Client: The target is ribonuclease VapC from the PVC group: MKLLDTSVLIHLQREWTRDEDGPVHAYLRDHGSEEFSISVITSLEFLEGYAQVAEGERFLEPFPQIEVTRGVARSASRIRRSLRQRGEMIGDFDILIAATALVAGVPLVTDNTQHFERVEGLVMERYR

The starting minibinder is: MDEFEILSEEEVKELMEFLRNMMEQVEEKEEETGGPLSERQARFFDLMFELFFNSFERRVERRQ

The predicted pose of the binder on its target:
């Protein structure tokens, strides 16, 4: 199982809207035997772009959503404290997504490696 | 074994809801373009179908 970050879903949607065989579509097709999940934080960010939430939710149906548990919150607290001490802060939603991947023990699929590489112990995969 | 005999009521509902939503999305796209899906459009729906079933089958297996 692998976790998709928010930007991956946004790029996939753009590829669909533009009728393109883009890099996200190709990555997911080439890994078609794998399970891909998202954080509920990613669902929050993705659905903000829809006037009708139901339309966005249909797009998210293939992806199981991982909740922000107490374990995720504790992991996020440790990450945030470490990043602040190093002066390398990233956004709070990205911290929660990274914590979700760490607690689940799965790679995070992202093209934003410069932000997520600051999180210690996080395994990342790029789709391109 | 019949897949419906293995599935819970909630799993059957989830599967049927997904299939209905996919059919609706295909119909909406065909109305937008005024014709049948292009090969690219069909491959996108095939991808969404494959992703859903890979996840769904694994969740069913983990429950058992």
């Amino acid at each position: 199982m692998k976790l998709l970050d928010t930007s991956v879903l946004i790029h996939l949607q753009r590829e669909w809207t533009r009728d393109e065989d883009g890099p996200v579509h190709a990555y997911l097709r080439d890994h078609g035997s794998e399970e891909f999940s998202i954080s509920v934080i990613t669902s929050l960010e993705f659905l903000e772009g829809y006037a009708q939430v139901a339309e966005g939710e249909r797009f998210l149906e293939p992806f199981p959503q991982i909740e922000v548990t107490r374990g995720v919150a504790r992991s996020a607290s440790r990450i945030r404290r470490s990043l602040r001490q190093r002066g390398e802060m990233i956004g709070d939603f990205d911290i929660l997504i990274a914590a979700t991947a760490l607690v689940a023990g799965v790679p995070l699929v992202t093209d934003n490696t410069q932000h997520f590489e600051r999180v210690e112990g996080l395994v990342m995969e790029r789709y391109r | 074994m019949d897949e419906f005999e293995i599935l819970s009521e909630e799993e059957v509902k989830e599967l049927m809801e997904f299939l209905r939503n996919m059919m609706e999305q295909v119909e909406e796209k065909e109305e937008e373009t005024g014709g049948p899906l292009s090969e690219r459009q069909a491959r996108f729906f095939d991808l969404m179908f494959e992703l859903f079933f890979n996840s769904f089958e694994r969740r069913v297996e983990r429950r058992q």

Consultant: All structures and binding effects here are computed, so however plausible, they remain unmeasured predictions.

Client: What happens if the binder's Glu28 goes to Asp and Ser38 to Gln?

Consultant: Predicted binding is sharply reduced. Glu28, on the first helix, forms a salt bridge with target Arg58, while Ser38, in a loop, has no stable contact. The mutant cannot be placed reliably on the target, so contacts don't explain the loss.

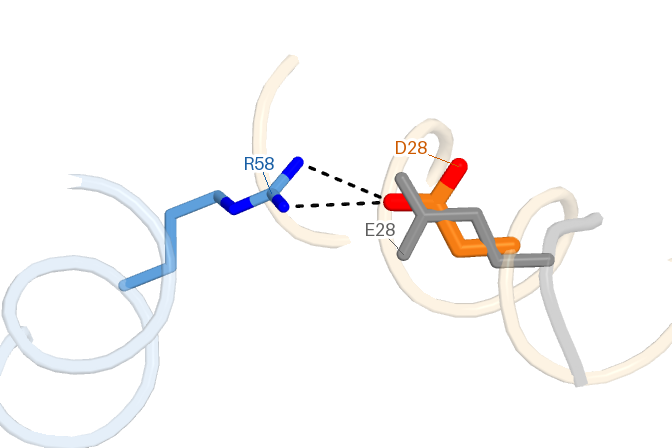
Glu28 to Asp beside target Arg58, with the old side chain gray, the new one orange and target residues blue. Only one of the repeated predictions is pictured each time, with dashes for its possible hydrogen bonds; the text goes by what most predictions agree on, which may be fewer bonds.

Client: What about Glu17 to Gln with Arg43 to Lys?

Consultant: Predicted binding is essentially unchanged. Gln17 removes a negative charge near target Glu61. On the second helix, Lys43 gives up arginine's salt bridge with target Asp21, but also its closeness to the positive target Arg29. These effects may cancel. The starting sequence remains the working design.

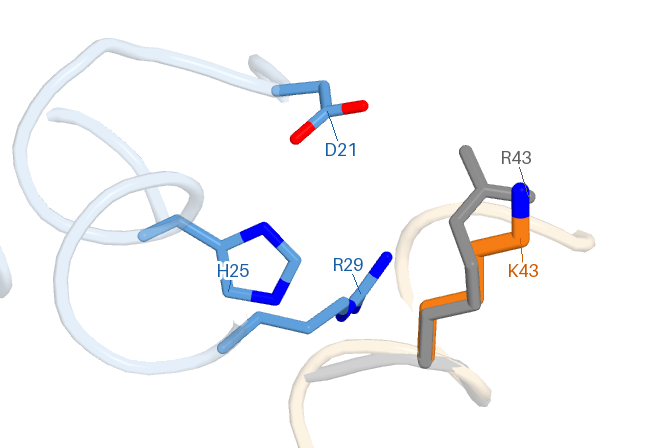
Arg43 to Lys, with target Asp21, His25 and Arg29.

Client: And Met23 to Arg with Gln25 to Met?

Consultant: This pair is expected to help, and both swaps enter the working design. Position 23 has no lasting target contact either way. Met25 lies against target Arg58, as glutamine does, and may better suit the nonpolar stem of that side chain. Binder Arg40 also gains a salt bridge with target Asp21. Neither swap can take sole credit.

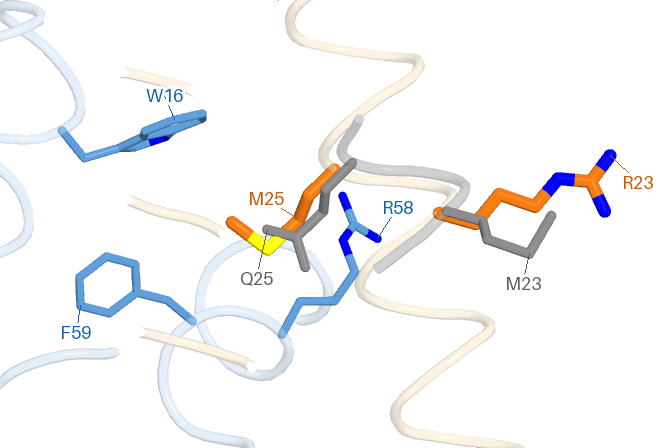
Gln25 to Met and Met23 to Arg, with target Trp16, Arg58 and Phe59.

Client: How about Asn21 to Tyr and Ser55 to Leu?

Consultant: They are predicted to be very damaging. Asn21 hydrogen-bonds to target Glu61, and Ser55 to target Glu35 while touching target Pro64. Larger side chains may crowd these sites, but the mutant has no trustworthy binding position to confirm that.

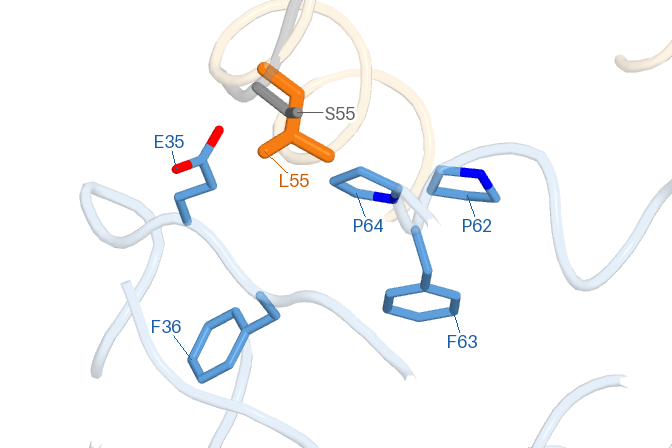
Ser55 to Leu, with target Glu35, Pro62 and Pro64.

Client: Suppose Glu17 goes to Gln and Arg40 to Asn?

Consultant: Predicted binding is improved, and both are kept. Gln17 again removes the like charge near target Glu61. Arg40 lies along the target's acidic loop, Asp19 to Asp21; the shorter Asn40 trades its salt bridge for a hydrogen bond to the Asp19 backbone. That close polar fit may matter, though Gln17 could contribute too.

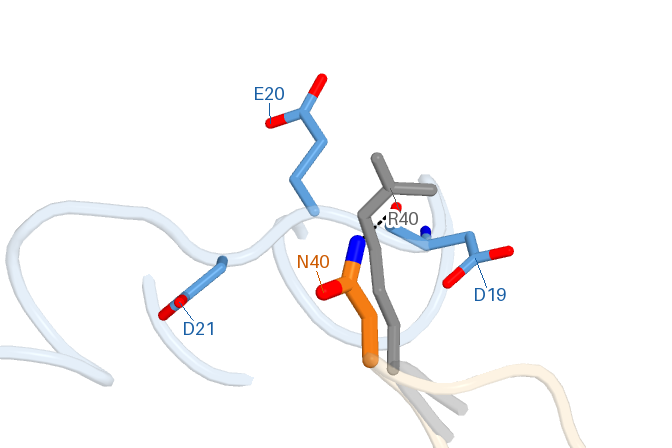
Arg40 to Asn, with target Asp19, Glu20 and Asp21.

Client: What of Glu28 to Asp, Phe52 to Met and Arg59 to His?

Consultant: Together they are expected to hurt. Asp28 retains the bridge to target Arg58, and Met52 still meets target Pro62, though perhaps less snugly than a flat ring. His59 loses a faint contact with target Glu35 and Pro64. Binder Leu47 and Ser55 also lose some packing, so the cost may be spread out.

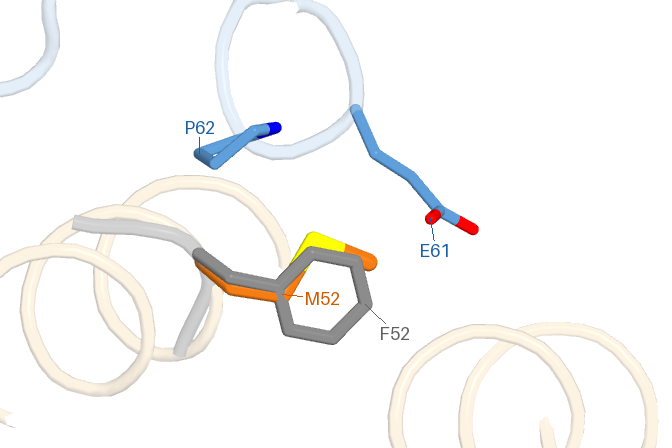
Phe52 to Met, with target Glu61 and Pro62.

Client: Glu28 to Pro and Gln41 to Lys?

Consultant: These are predicted to diminish binding greatly. Pro28 loses the bridge to target Arg58, and proline tends to distort a helix, which could explain why binder Lys29 leaves target Trp16. Lys41 stays against Trp16 and hydrogen-bonds to its backbone, but lacks glutamine's contact with target Asp19.

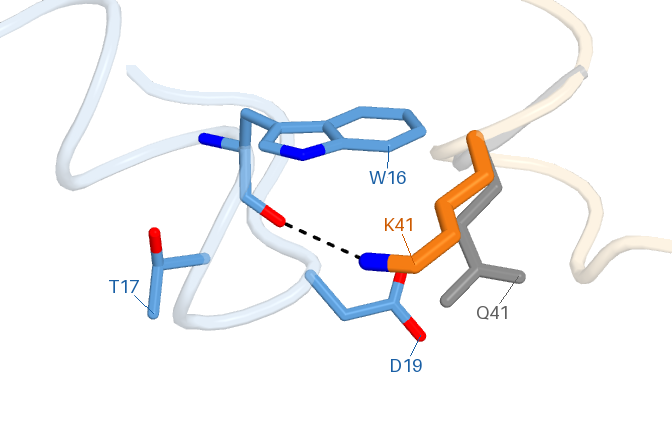
Gln41 to Lys, with target Trp16, Thr17 and Asp19.

Client: And Glu28 to Tyr with Ser38 to Lys?

Consultant: The pair is computed to be highly unfavorable. Tyr28 rests against target Glu55 instead of pairing with target Arg58. Ser38 hydrogen-bonds to target Asp19 in the working design, whereas Lys38 only leans on it. Giving up specific polar interactions is a plausible cause.

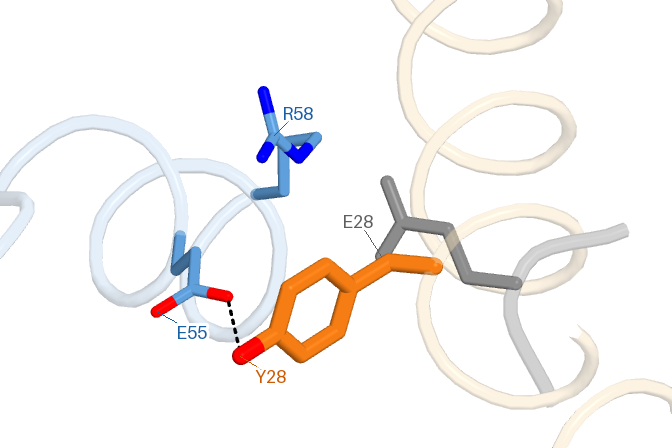
Glu28 to Tyr, with target Glu55 and Arg58.

Client: What about Asn21 to Ser, Lys29 to Glu and Phe44 to Val?

Consultant: Predicted binding is heavily reduced. Phe44 sits among target Leu12, Trp16 and Phe59; valine keeps Trp16 and touches target His25, but misses the other two, probably underfilling this hydrophobic patch. Ser21 loses the hydrogen bond to target Glu61, while Glu29 still touches Trp16. Binder Met25 and Phe45 lose packing as well.

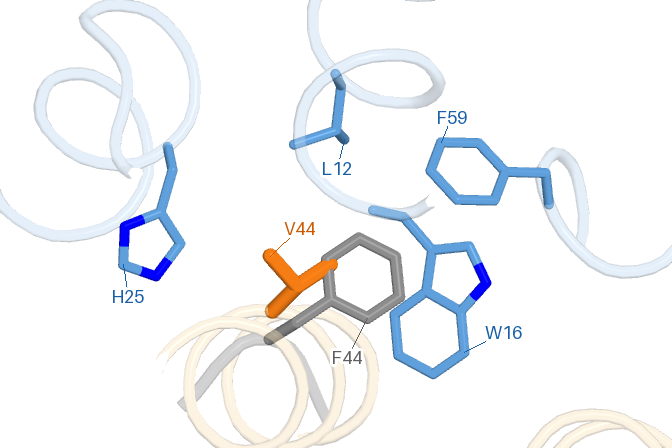
Phe44 to Val, with target Leu12, Trp16, His25 and Phe59.

Client: And Gln17 to Tyr, Glu28 to Asp and Phe44 to Val?

Consultant: This mutant is expected to hurt badly. Tyr17 settles against target Glu61, but binder Asn21 loses its hydrogen bond there. Asp28 keeps its salt bridge. Val44 again misses target Phe59, and binder Phe45 again leaves target Trp16, suggesting that position 44 needs bulk, although valine never appears alone.

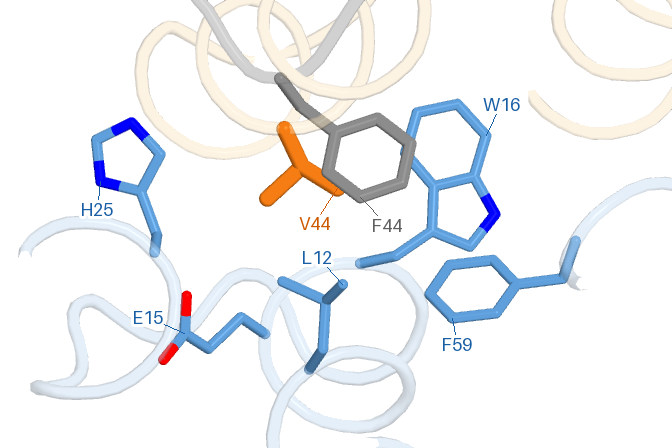
Phe44 to Val, with target Leu12, Glu15, Trp16 and Phe59.

Client: How do Phe18 to Trp and Asn40 to Asp fare?

Consultant: They are predicted to be severely damaging. Trp18 contacts target Glu61 much as phenylalanine does. Asp40 loses the backbone hydrogen bond to target Asp19 and puts a negative charge near target Asp21. Binder Lys29 and Gln41 find new bonds to Asp19, but Ser38 loses its own. Repulsion from the acidic loop is a likely culprit.

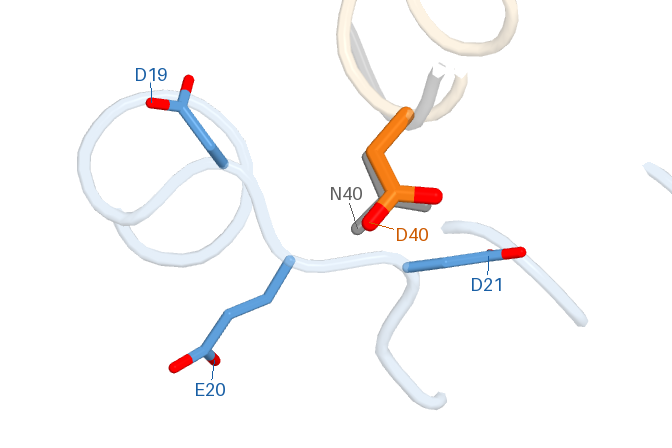
Asn40 to Asp, with target Asp19, Glu20 and Asp21.

Client: What about Arg43 to Asn, Leu51 to Phe and Arg58 to Asn?

Consultant: Predicted binding is reduced. Asn43 loses the bridge to target Asp21, though the lysine mutant loses it without evident cost. Binder Asn58 trades a hydrogen bond to the target Ser33 backbone for one to target Glu35. Phe51 keeps leucine's contacts with target Leu28, Phe36 and Phe63 and spreads toward Gly32, so broader contact is no guarantee of improvement.

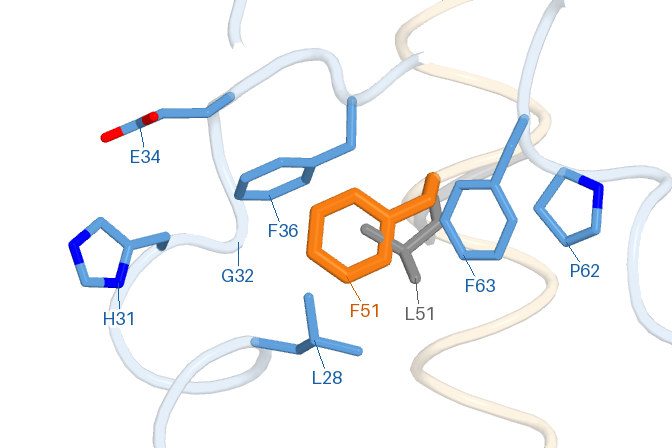
Leu51 to Phe, with target Leu28, Gly32, Phe36 and Phe63.

Client: Met25 to Leu and Arg62 to Ser?

Consultant: Those swaps are computed to be strongly unfavorable. In the working design, Met25 spans target Trp16, Arg58 and Phe59, while the shorter, branched leucine reaches only Arg58. Ser62 loses the salt bridge with target Glu35. Either loss could matter.

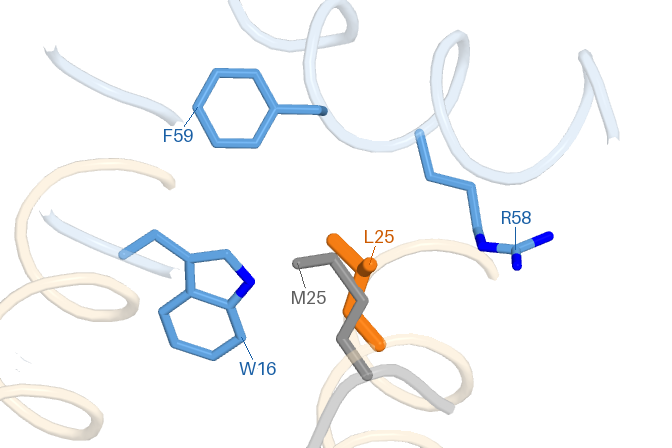
Met25 to Leu, with target Trp16, Arg58 and Phe59.

Client: And Met25 to Asn with Phe45 to Tyr?

Consultant: Predicted binding is much reduced. Both original side chains touch target Trp16, and both replacements are more polar, which may suit that hydrophobic surface poorly. No dependable bound structure emerges, so this is conjecture.

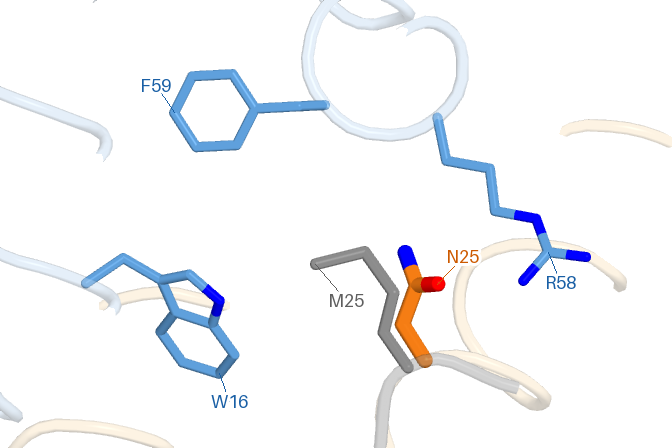
Met25 to Asn, with target Trp16, Arg58 and Phe59.

Client: What if Glu28 becomes Gln and the binder's Arg58 becomes His?

Consultant: That is predicted to diminish binding. Neutral Gln28 hydrogen-bonds to target Glu55 in place of the bridge to target Arg58. Binder His58 only grazes target Ser33 and Glu35, losing the backbone hydrogen bond. Like asparagine, it may be too short to stand in for arginine.

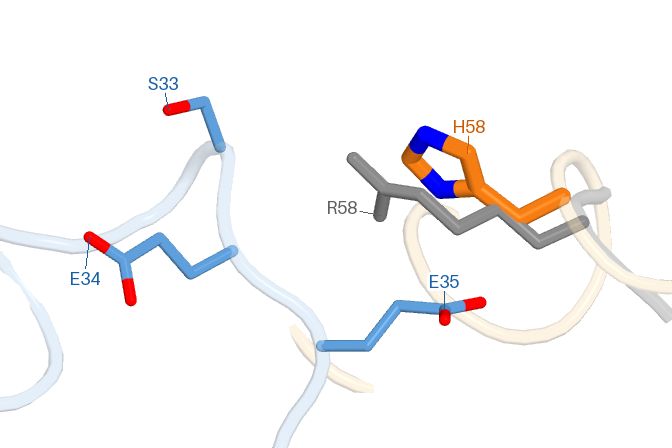
Binder Arg58 to His, with target Ser33, Glu34 and Glu35.

Client: How about Phe45 to Leu and Met48 to Arg?

Consultant: They are predicted to boost binding, and both join the working design. Leu45 preserves the contact with target Trp16. Met48 lies against target Phe59 and Pro62; arginine keeps Pro62 while adding a salt bridge to target Glu61 and hydrogen bonds to the backbone of target Arg58 and Phe59. Its long stem and charged tip offer a likely explanation, though Leu45 may share the credit.

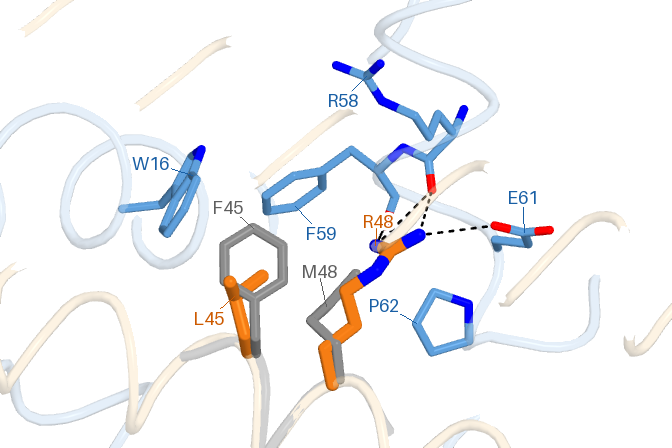
Met48 to Arg and Phe45 to Leu, with target Trp16, Arg58, Phe59, Glu61 and Pro62.

Client: Met25 to Phe, Leu51 to Met and Arg62 to Leu?

Consultant: The combination is expected to hurt substantially. Phe25 adds contact with target Phe59, but binder Leu45 leaves target Trp16 and Asn21 loses its hydrogen bond to target Glu61, perhaps through crowding. Met51 shifts from target Phe36 toward Pro62, and Leu62 drops what is by now a faint contact with target Glu35.

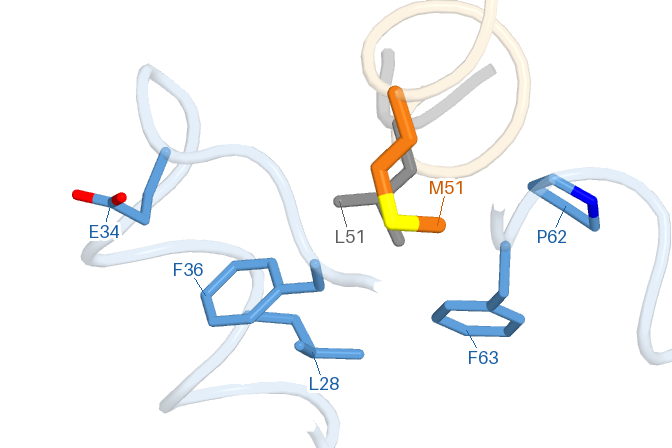
Leu51 to Met, with target Phe36, Pro62 and Phe63.

Client: And Glu3 to Ile, Asn21 to His and Ser55 to Ala?

Consultant: This set is predicted to be advantageous, and all three are kept. Position 3 has no stable target contact. His21 preserves the hydrogen bond to target Glu61, and Ala55 stays against target Pro64 while giving up its bond to target Glu35. Elsewhere, binder Asn40 gains hydrogen bonds to target Asp19 and the Glu20 backbone, and Phe52 reaches Glu61. The contacts don't single out a responsible swap.

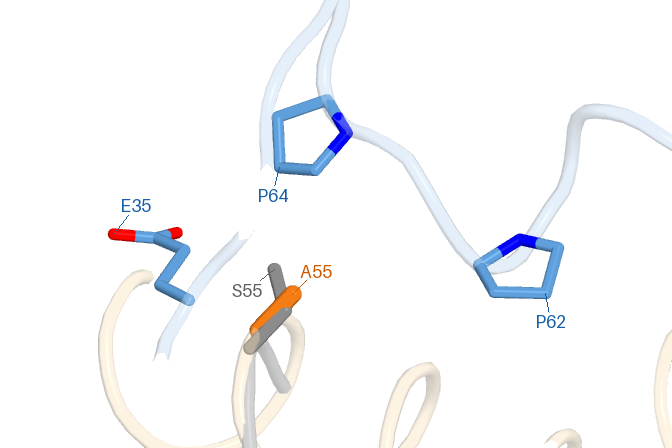
Ser55 to Ala, with target Glu35, Pro62 and Pro64.

Client: Which design comes out best overall?

Consultant: That last mutant, with a confidently modelled interface and far better predicted binding than the start. It carries Ile3, Gln17, His21, Arg23, Met25, Asn40, Leu45, Arg48 and Ala55: MDIFEILSEEEVKELMQFLRHMREMVEEKEEETGGPLSENQARFLDLRFELFFNAFERRVERRQ

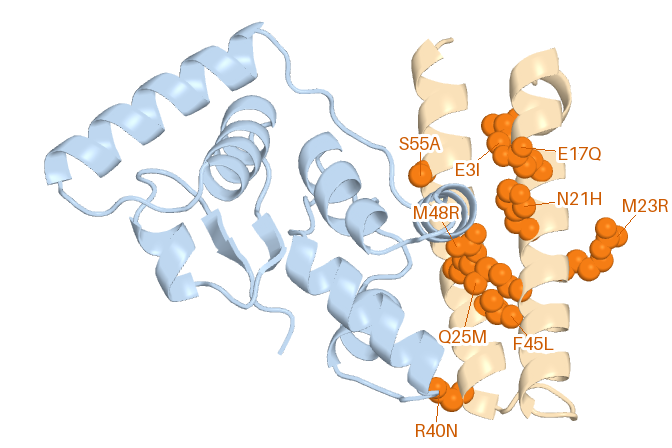
The final complex, with the target pale blue, the binder pale orange and side chains that differ from the start as orange spheres.

Client: So what does this target want from a binder?

Consultant: The predictions favor hydrophobic contacts bordered by well-placed polar groups, though every inference comes from combined swaps. Around target Trp16, they favor flexible Met25, bulky Phe44 and nonpolar Leu45. Further along, Leu51 meets target Phe36 and Phe63, Phe52 covers target Pro62, and a small residue at 55 fits against target Pro64.

Among polar contacts, they favor Glu28 opposite target Arg58, and Arg48 with a hydrogen-bonding His21 at target Glu61. The acidic loop around target Asp19 suits neutral hydrogen-bonding residues, Ser38 and Asn40, while binder Arg58 and Arg62 reach the target's Ser33 backbone and Glu35.

They weigh against negative charge at 40, shrinking Phe44, a large residue at 55, and replacing Glu28, Met25 or the binder's Arg58. Even aspartate at 28, which can keep the salt bridge, appears only in mutants with reduced predicted binding.